The target is a DUF302 domain-containing protein from Alphaproteobacteria, possibly just one domain of it; the family's name marks it as a domain of unknown function. The binder is a 70-residue minibinder. No binding here has been measured: structures and outcomes alike are computed predictions.

Target sequence: MQVIPSSQSFDKLVESLKTAIASHKMGLVTQACGSCGAKAQGYDIPGNFVAGVFRNDFARRLFAIHVPAGIEAPIRFYVTENADGTATLTYRLPSAIFAAYEVPALAPLGTELDEIFTAITKDAVK
Starting design: MRYLARIYNLDSDEDAEFEEYFDDDDDALRAAFKELKRLGAYLFAKMGDYYYNYYDDEGNFLIAHIQPLQ

Predicted complex (target, then binder):
Amino acid sequence: MQVIPSSQSFDKLVESLKTAIASHKMGLVTQACGSCGAKAQGYDIPGNFVAGVFRNDFARRLFAIHVPAGIEAPIRFYVTENADGTATLTYRLPSAIFAAYEVPALAPLGTELDEIFTAITKDAVK
Amino acid sequence: MRYLARIYNLDSDEDAEFEEYFDDDDDALRAAFKELKRLGAYLFAKMGDYYYNYYDDEGNFLIAHIQPLQ
């Protein structure tokens, strides 16, 4: 599991993450803001945001190799607010996610996606 | 200049097909949506006030994104 601190606030890190996803030609296709939902119900909790990252060509390769591993798409980034007002970006490497299936043909796809997710992370937390 | 409007084609090797700067986010959104309409694109999902997933009439997956600039 990759846990990357950032000096950015929660809102700024979420914004930077969305920018980085788009600029690396990946789709943000699902999201959940747990802190947003809590606030709407009258609860103030630290920032909590999940982004699901997807691209059709990678998904078709994944399904062609091993349909059960398709449950992992979209692969998620997780943004949480720290006590000091900064935020943390967390994700699991695609290669590590796919390794649990013990299907060797998934490994090249996992490695290719690791490079993209690492690049997104570097731009998001800068 | 405060906002950058981009449309990415995730099924193309090219950089953003639309890239323009605006002083106002409403103008940035209006321009992006006008270009998407010209492309015959339809909204697939809204992922936030500044992030929209579209498909064009050729089946390309498009991302319309507005980036606030410092």

The site combines a helical face (Glu15, Lys18, Thr19, Ala22, Ser23, plus Asn56 from another helix), a strand edge (Gly27 to Gln31) and loop residues Lys25, Met26 and Arg55. It is greasy in the middle, with positive charges around it. The starting design is the first parent. Each new design is compared with the current parent and replaces it only if it is predicted to do better.

Problem: Can you tell me whether L10F with Q67M improves or worsens predicted binding to the target?

Solution: It is predicted to worsen it, so the parent stays. In the parent, Leu10, on a binder loop, packs against the target's Lys25, Met26 and Arg55. Phe10 keeps Arg55 but leaves the other two for Gly27, Val29, Phe54 and Asn56. On the last strand, Met67 keeps Gln67's contact with Thr19 and adds Ser23. Nearby, binder Tyr8 loses Ser23 and Met47 loses Val29. The larger ring probably shifts the loop at some cost to its neighbors.

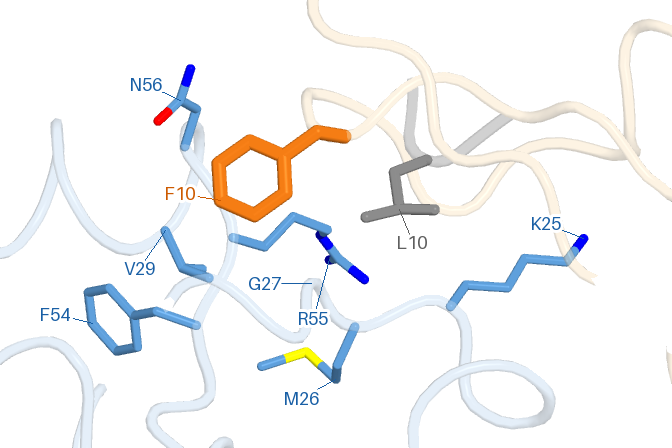
Close-up of L10F, with the old side chain gray, the new one orange, and the target's Lys25, Met26, Gly27, Val29, Phe54, Arg55 and Asn56 blue. Dashes in these pictures mark polar contacts in a single prediction; some don't hold up in repeat predictions, and the text doesn't count them.

Problem: I am working through a panel of designs and would really appreciate your view: do N9A and F61L make the binder stick better to the target, by prediction?

Solution: No, the model expects weaker binding, and the parent is kept. Asn9, on the first strand, only grazes Lys25, and Ala9 touches nothing steadily. Phe61, on the last strand, packs against Val29, while Leu61 just brushes it. Binder Leu10 also slides from Lys25 and Met26 toward Gly27. A likely reason is that leucine is smaller than phenylalanine and covers Val29 less well, though N9A may share the blame.

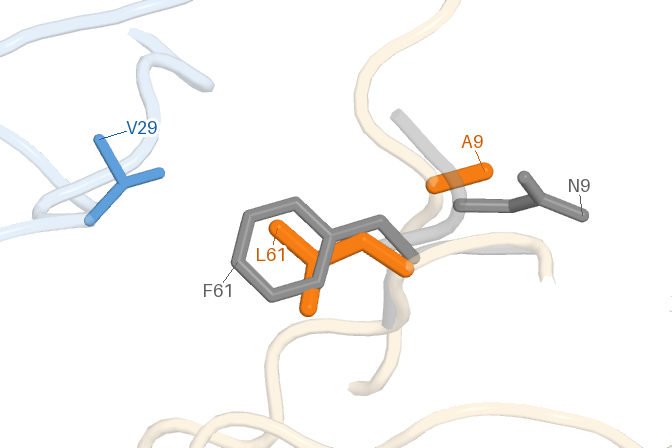
Close-up of F61L and N9A, with the old binder laid onto the new pose and the target's Val29 drawn.

Problem: Tell me what L62F and Q70N do to predicted affinity for the target.

Solution: They leave it about unchanged in the model, so the parent stays. Neither position, one on the last strand and one at the chain's end, has a steady target contact before or after. Around them, binder Asp11 gains a hydrogen bond to Asn56 while Tyr55 loses its own, and Phe61 adds Gly27. Swaps away from the interface probably have little direct influence here.

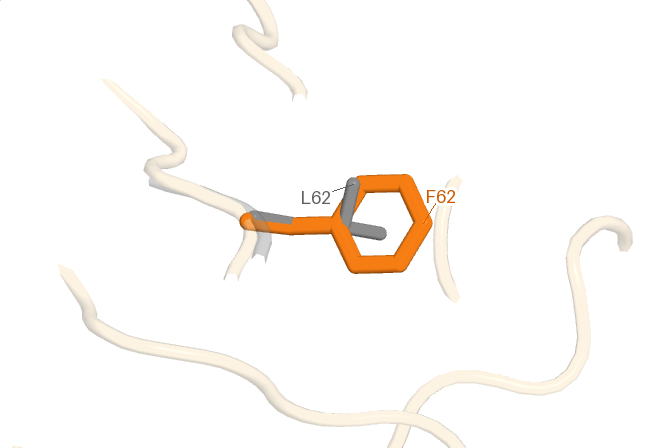
Close-up of L62F, where no target residue lies close enough to be drawn.

Problem: Can you tell me whether L10E with H65L improves or worsens predicted binding?

Solution: It is predicted to worsen it greatly, and the parent carries on. The model no longer places the binder with confidence, so there are no new contacts to read. At stake are Leu10's packing on Lys25, Met26 and Arg55, and the packing of His65, on the last strand, against Thr19 and Ala22. Glu10 puts a charge where a greasy side chain sat beside Met26, a plausible part of the problem, but H65L cannot be ruled out.

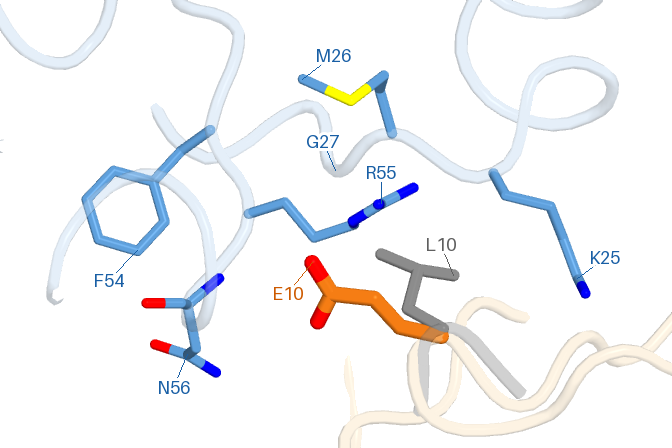
Close-up of L10E laid onto the parent's pose, near the target's Lys25, Met26, Gly27, Phe54, Arg55 and Asn56.

Problem: Here is another from the panel: do Y8Q and H65L make the binder stick better in the model?

Solution: No, predicted binding becomes far worse, and the parent is unchanged. Tyr8, on the first strand, packs against Ala22, Ser23 and Lys25, while His65 covers Thr19 and Ala22. With both replaced, the predicted complex is too uncertain to interpret. Gln8 has no aromatic ring to lay on that patch, which may explain some of the loss; leucine at 65 is again a possible contributor.

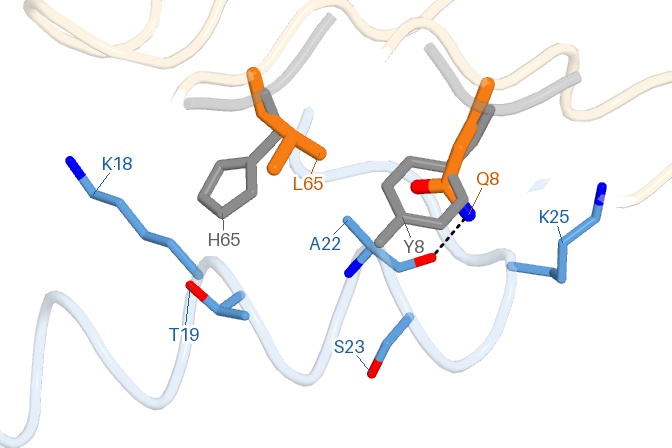
Close-up of Y8Q and H65L, with the target's Lys18, Thr19, Ala22, Ser23 and Lys25.

Problem: Tell me what E14Q, M47D, F61Y and H65Y together do to predicted affinity.

Solution: They lower it sharply by prediction, so the parent remains. No trustworthy placement survives. Met47, on the third strand, has the most to lose: its side chain packs on Leu28, Val29 and Thr30, and its backbone hydrogen-bonds to Lys18 and Gln31. Glu14 also holds Lys25 through its backbone. A short, charged Asp47 suits that greasy strand poorly, one likely factor among four swaps that cannot be separated.

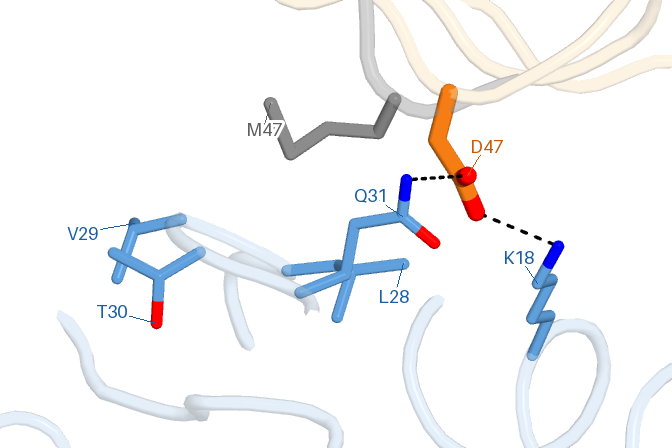
Close-up of M47D, with the target's Lys18, Leu28, Val29, Thr30 and Gln31.

Problem: Can you tell me whether Y8E, N9Q, D13L and F61Q improve or worsen predicted binding?

Solution: They are expected to worsen it severely, and the parent holds. Once more the model cannot settle on a pose. Tyr8's packing on Ala22, Ser23 and Lys25 and Phe61's on Val29 are the main contacts put at risk; Asn9 and loop residue Asp13 only graze Lys25. Two aromatic rings give way to polar chains, which probably hurts, even though Glu8 would bring a negative charge near Lys25.

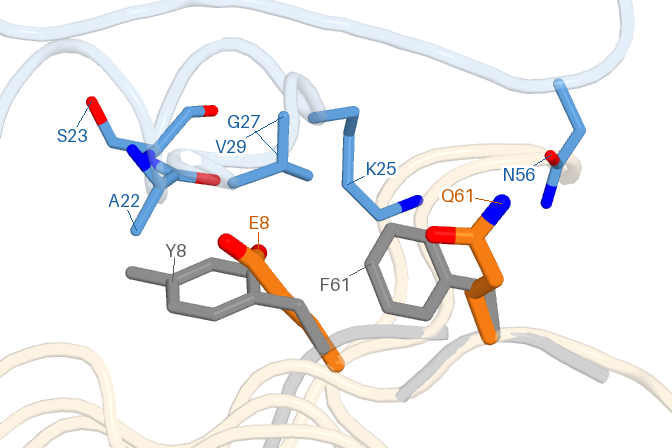
Close-up of Y8E and F61Q laid onto the parent's pose, near the target's Ala22, Ser23, Lys25, Gly27, Val29 and Asn56.

Problem: Next in the panel: do L36I, Y51H, H65N and Q70N make the binder stick better, by prediction?

Solution: Yes, predicted binding improves, and this design becomes the parent. Tyr51, on the fourth strand, packs on Lys18, Ala22 and Leu28, and its side chain hydrogen-bonds to the backbones of Met26 and Leu28. His51 keeps only the Leu28 packing. Asn65 keeps Ala22 but drops Thr19, binder Ile63 picks up Ala22, and Asn70 lightly touches Lys12. Ile36, on the helix, meets no target residue. On balance contacts are lost, so they do not explain the gain, and no single swap can claim it.

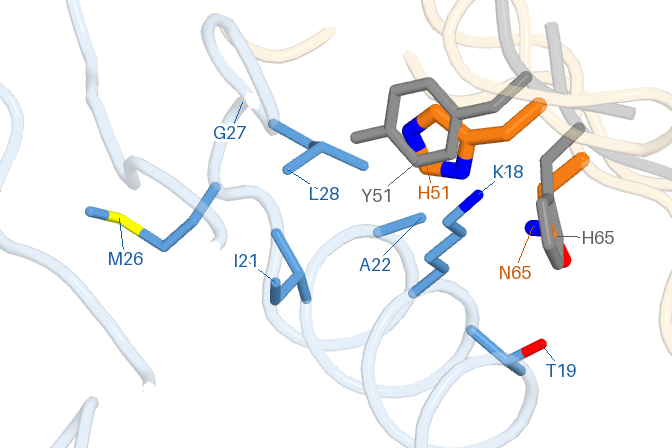
Close-up of Y51H and H65N, with the target's Lys18, Thr19, Ile21, Ala22, Met26, Gly27 and Leu28.

Problem: Tell me what D13R and F61A do to predicted affinity, starting from this new parent.

Solution: They lower it by a wide margin in the model, and the parent is retained. The binder's placement becomes unreliable. Asp13 sits lightly against Lys25, and Phe61 packs on Val29. Arg13 would bring a positive charge toward a positive lysine, a plausible source of trouble, while Ala61 gives up nearly all of phenylalanine's bulk. Either could be responsible.

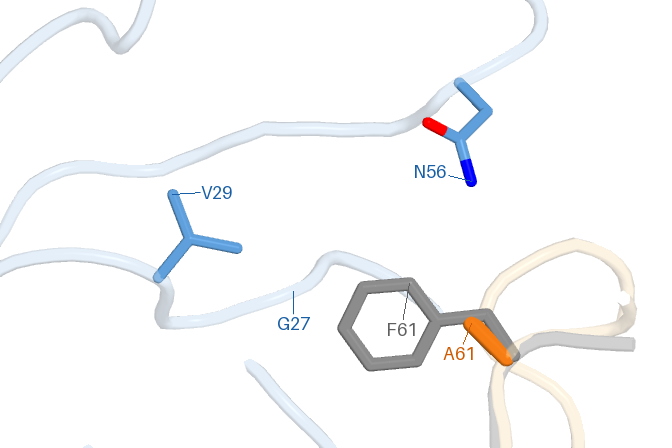
Close-up of F61A laid onto the parent's pose, near the target's Gly27, Val29 and Asn56.

Problem: Can you tell me whether L10M with H51K improves or worsens predicted binding?

Solution: It is predicted to make binding much worse, so the parent stays. No dependable pose emerges. Leu10 packs on Lys25, Met26 and Arg55, and His51 on Leu28. Methionine is also greasy, so L10M looks the milder change; Lys51 adds a positive charge close to Lys18, which may be the greater problem. That remains a guess, since the two are tried together.

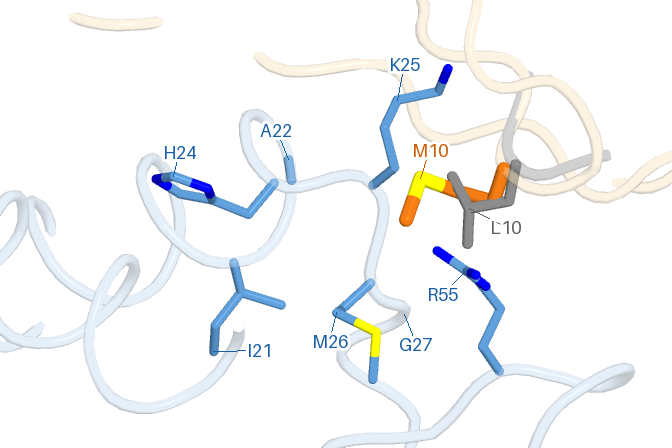
Close-up of L10M laid onto the parent's pose, near the target's Ile21, Ala22, His24, Lys25, Met26, Gly27 and Arg55.

Problem: I would value your view on this one too: do Y8F and D26K make the binder stick better in the model?

Solution: Yes, they are predicted to improve binding, and the design is carried forward as the parent. Phe8 packs on Ala22, Ser23 and Lys25 just as Tyr8 does. The ring stays and only the hydroxyl goes, so that hydroxyl is probably not needed here. Position 26, on the helix, has no steady target contact as Asp or Lys. The contacts do not show where the gain comes from.

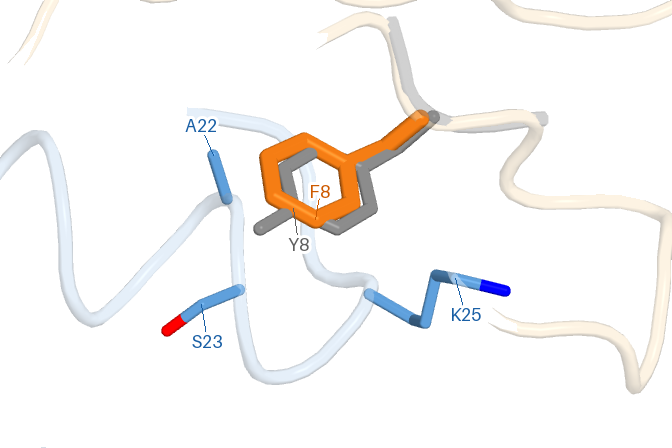
Close-up of Y8F, with the target's Ala22, Ser23 and Lys25.

Problem: Tell me what E14Q and F61L do to predicted affinity.

Solution: They lower it greatly by prediction, and the parent is kept. This time the pose can be read. Gln14 keeps the backbone hydrogen bond to Lys25 that Glu14 makes. Leu61 only skims Gly27 and Val29, where Phe61 packs on Val29. Nearby, Ile63 loses Ala22 and Asn65 trades its hydrogen bond to Thr19 for packing on Ala22. Leucine's smaller surface may loosen this edge, but the drop is larger than the contacts suggest.

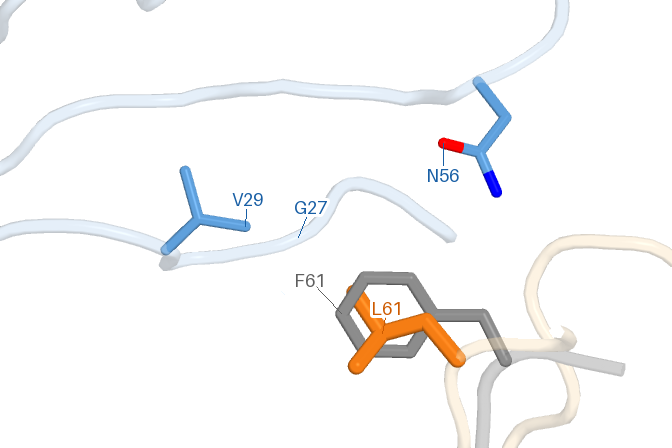
Close-up of F61L, with the target's Gly27, Val29 and Asn56.

Problem: Can you tell me whether D13Y, E14L, Y50D and N53R improve or worsen predicted binding?

Solution: They are expected to worsen it badly, leaving the parent in place. The model loses its confident placement. Glu14's backbone bonds to Lys25, Asn53's side chain bonds to the backbone of Leu28, and Tyr50 and Asp13 make light contact with Glu15 and Lys25 respectively. Asp50 would set a negative charge near the negative Glu15, one possible contributor among four.

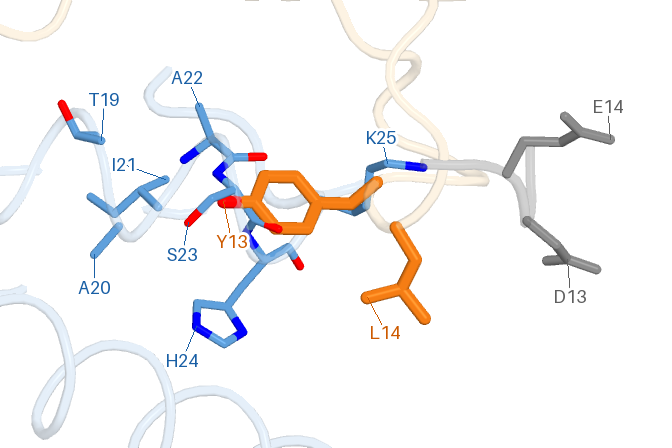
Close-up of D13Y and E14L laid onto the parent's pose, near the target's Thr19, Ala20, Ile21, Ala22, Ser23, His24 and Lys25.

Problem: Another from the panel: do G48S and H51L make the binder stick better, by prediction?

Solution: No, predicted binding is far worse, and the parent stands. Yet Leu51 packs on Lys18 and Leu28 exactly as His51 does, and Ser48, on the third strand, now packs on Lys18 where Gly48 only grazed it and Gln31. Asn65 loses its hydrogen bond to Thr19, and Tyr55 its bond to Asn56. These changes do not account for so large a fall; added size at the glycine may be part of it.

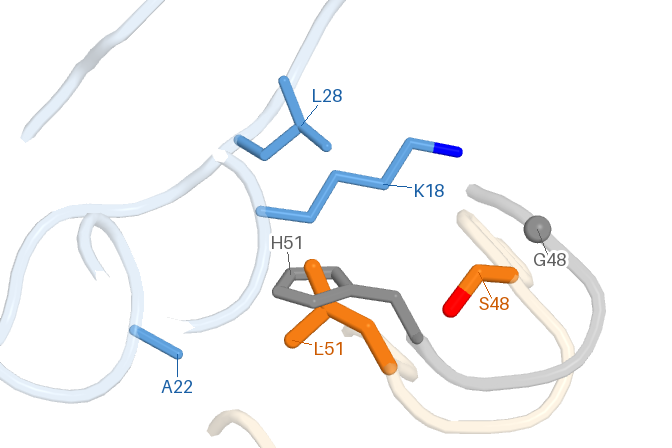
Close-up of H51L and G48S, with the target's Lys18, Ala22 and Leu28.

Problem: Tell me what F44H and P68M do to predicted affinity.

Solution: They raise it in the model, and this design becomes the parent. Position 44, on the third strand, and position 68, on the last, have no steady target contact before or after. The one listed change is a small loss: Phe61 no longer packs firmly on Val29. The contacts therefore leave the improvement unexplained.

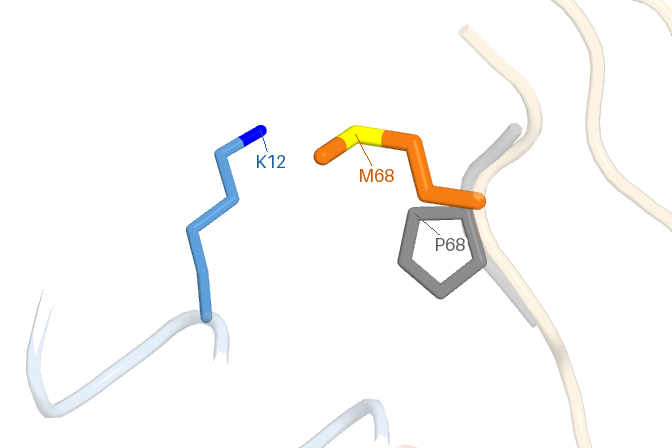
Close-up of P68M, with the target's Lys12.

Problem: Can you tell me whether M47E with N65S improves or worsens predicted binding?

Solution: It is predicted to worsen it, so the parent remains. Glu47 keeps the backbone bond to Lys18 and gains hydrogen bonds to Gln31, but it packs on Leu28 and Val29 instead of Leu28, Thr30 and Gln31. Ser65 merely brushes Thr19 and Ala22, where Asn65 packs on and hydrogen-bonds to Thr19. His51 turns from Leu28 to Glu15. Serine is probably too short to hold Thr19, though the charge at 47 may also count.

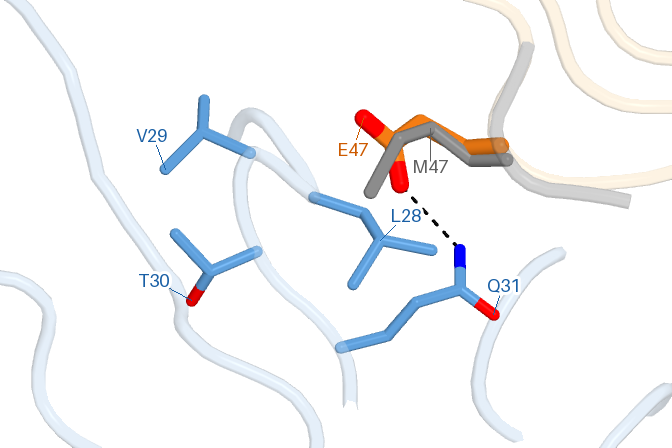
Close-up of M47E, with the target's Leu28, Val29, Thr30 and Gln31.

Problem: On to the next design: do L10N, G48L, F61Y and M68I make the binder stick better in the model?

Solution: No, they make predicted binding far worse, and the parent is untouched. The complex cannot be modelled with confidence. Leu10's packing on Lys25, Met26 and Arg55 is the main contact exposed to change; Gly48 and Phe61 touch the target only lightly, and Met68 not steadily at all. Asn10 gives up leucine's greasy surface, which may matter, but four swaps blur the cause.

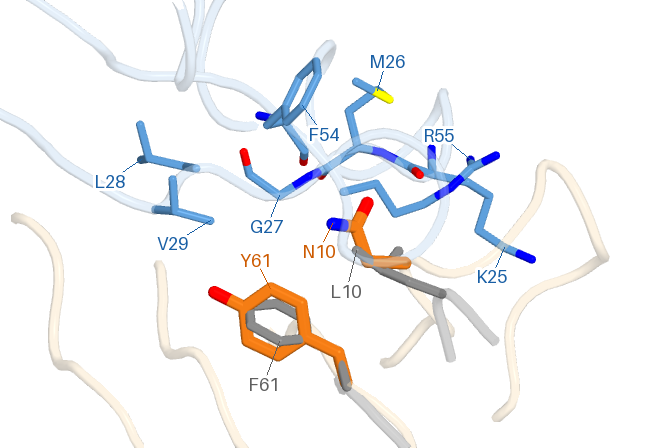
Close-up of L10N and F61Y laid onto the parent's pose, near the target's Lys25, Met26, Gly27, Leu28, Val29, Phe54 and Arg55.

Problem: Tell me what Y54F and L62F do to predicted affinity.

Solution: They leave it roughly where it was by prediction, and the parent is kept. Neither strand position has a steady target contact in either form. Binder Arg6 gains a hydrogen bond to Ser23 and Asp11 one to Asn56, while Asn9's backbone loses Lys25, His51 loses Leu28 and Tyr55 loses Asn56. These gains and losses may roughly cancel.

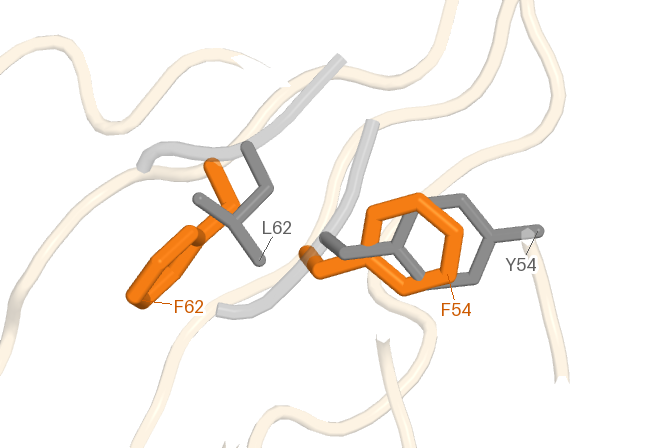
Close-up of Y54F and L62F, where no target residue is near enough to be drawn.

Problem: Can you tell me whether R6D with G48M improves or worsens predicted binding?

Solution: It is predicted to worsen it greatly, so the parent stays. The pose is no longer reliable. Arg6, on the first strand, lightly touches Thr19 and Ser23, and Gly48 does the same with Lys18 and Gln31. A long methionine in place of a glycine probably crowds this close spot, although reversing the charge at position 6 could matter as well.

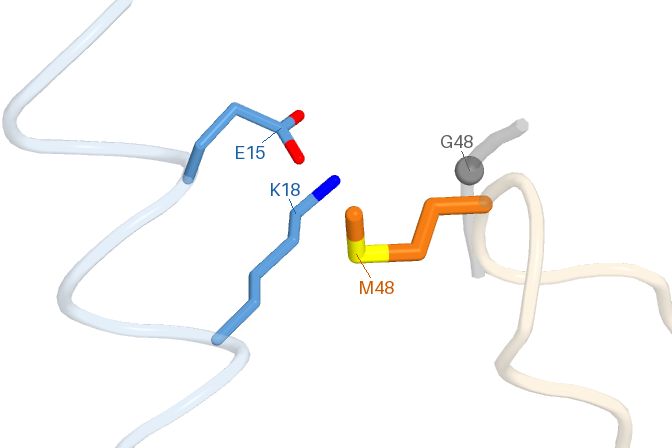
Close-up of G48M, with the target's Glu15 and Lys18.

The overall best is therefore the design that introduced F44H and P68M, which also carries L36I, Y51H, H65N, Q70N, Y8F and D26K. It is predicted to bind far better than the starting design, with a confident modelled interface.

Final design: MRYLARIFNLDSDEDAEFEEYFDDDKDALRAAFKEIKRLGAYLHAKMGDYHYNYYDDEGNFLIANIQMLN

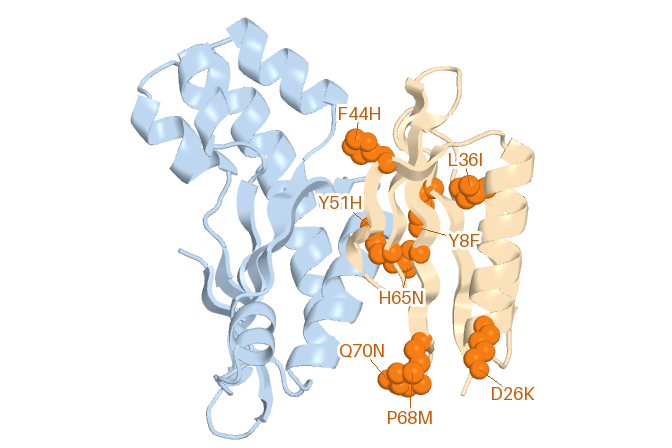
The whole final complex, target pale blue and binder pale orange, with the side chains that differ from the start shown as orange spheres.

What does this target want from a binder? Every design changes at least two residues, so each lesson is a leaning of the predictions.

They favor an aromatic ring at position 8, over Ala22, Ser23 and Lys25: Phe and Tyr both serve, while designs with Gln or Glu fail. They favor Leu10 against Lys25, Met26 and Arg55; designs with Phe, Met, Asn or Glu there all do worse. Greasy Met47 suits the Leu28 strand, and designs with an acid there lose. Position 51 does best as His beside Lys18 and Leu28, with Lys and Leu both appearing in much weaker designs. At 65, Asn bonds to Thr19 in the best design, and those with Leu, Tyr or Ser fall behind.

The backbones of Asn9, Ser12 and Glu14 hold Lys25, and Asn53's side chain holds the backbone of Leu28. Keeping Asp13 near Lys25 also looks wise, since designs with Leu, Arg or Tyr there fail. Tyr55's bond to Asn56 seems less critical, as it disappears in two designs with unchanged predictions.

The predictions advise against enlarging Gly48 or replacing Phe61, although Phe61 touches the target only lightly in the best design. Positions away from the interface are freer: L62F is neutral in both designs that carry it. Some gains also arrive with swaps that touch nothing on the target, a reminder that contacts tell only part of the story.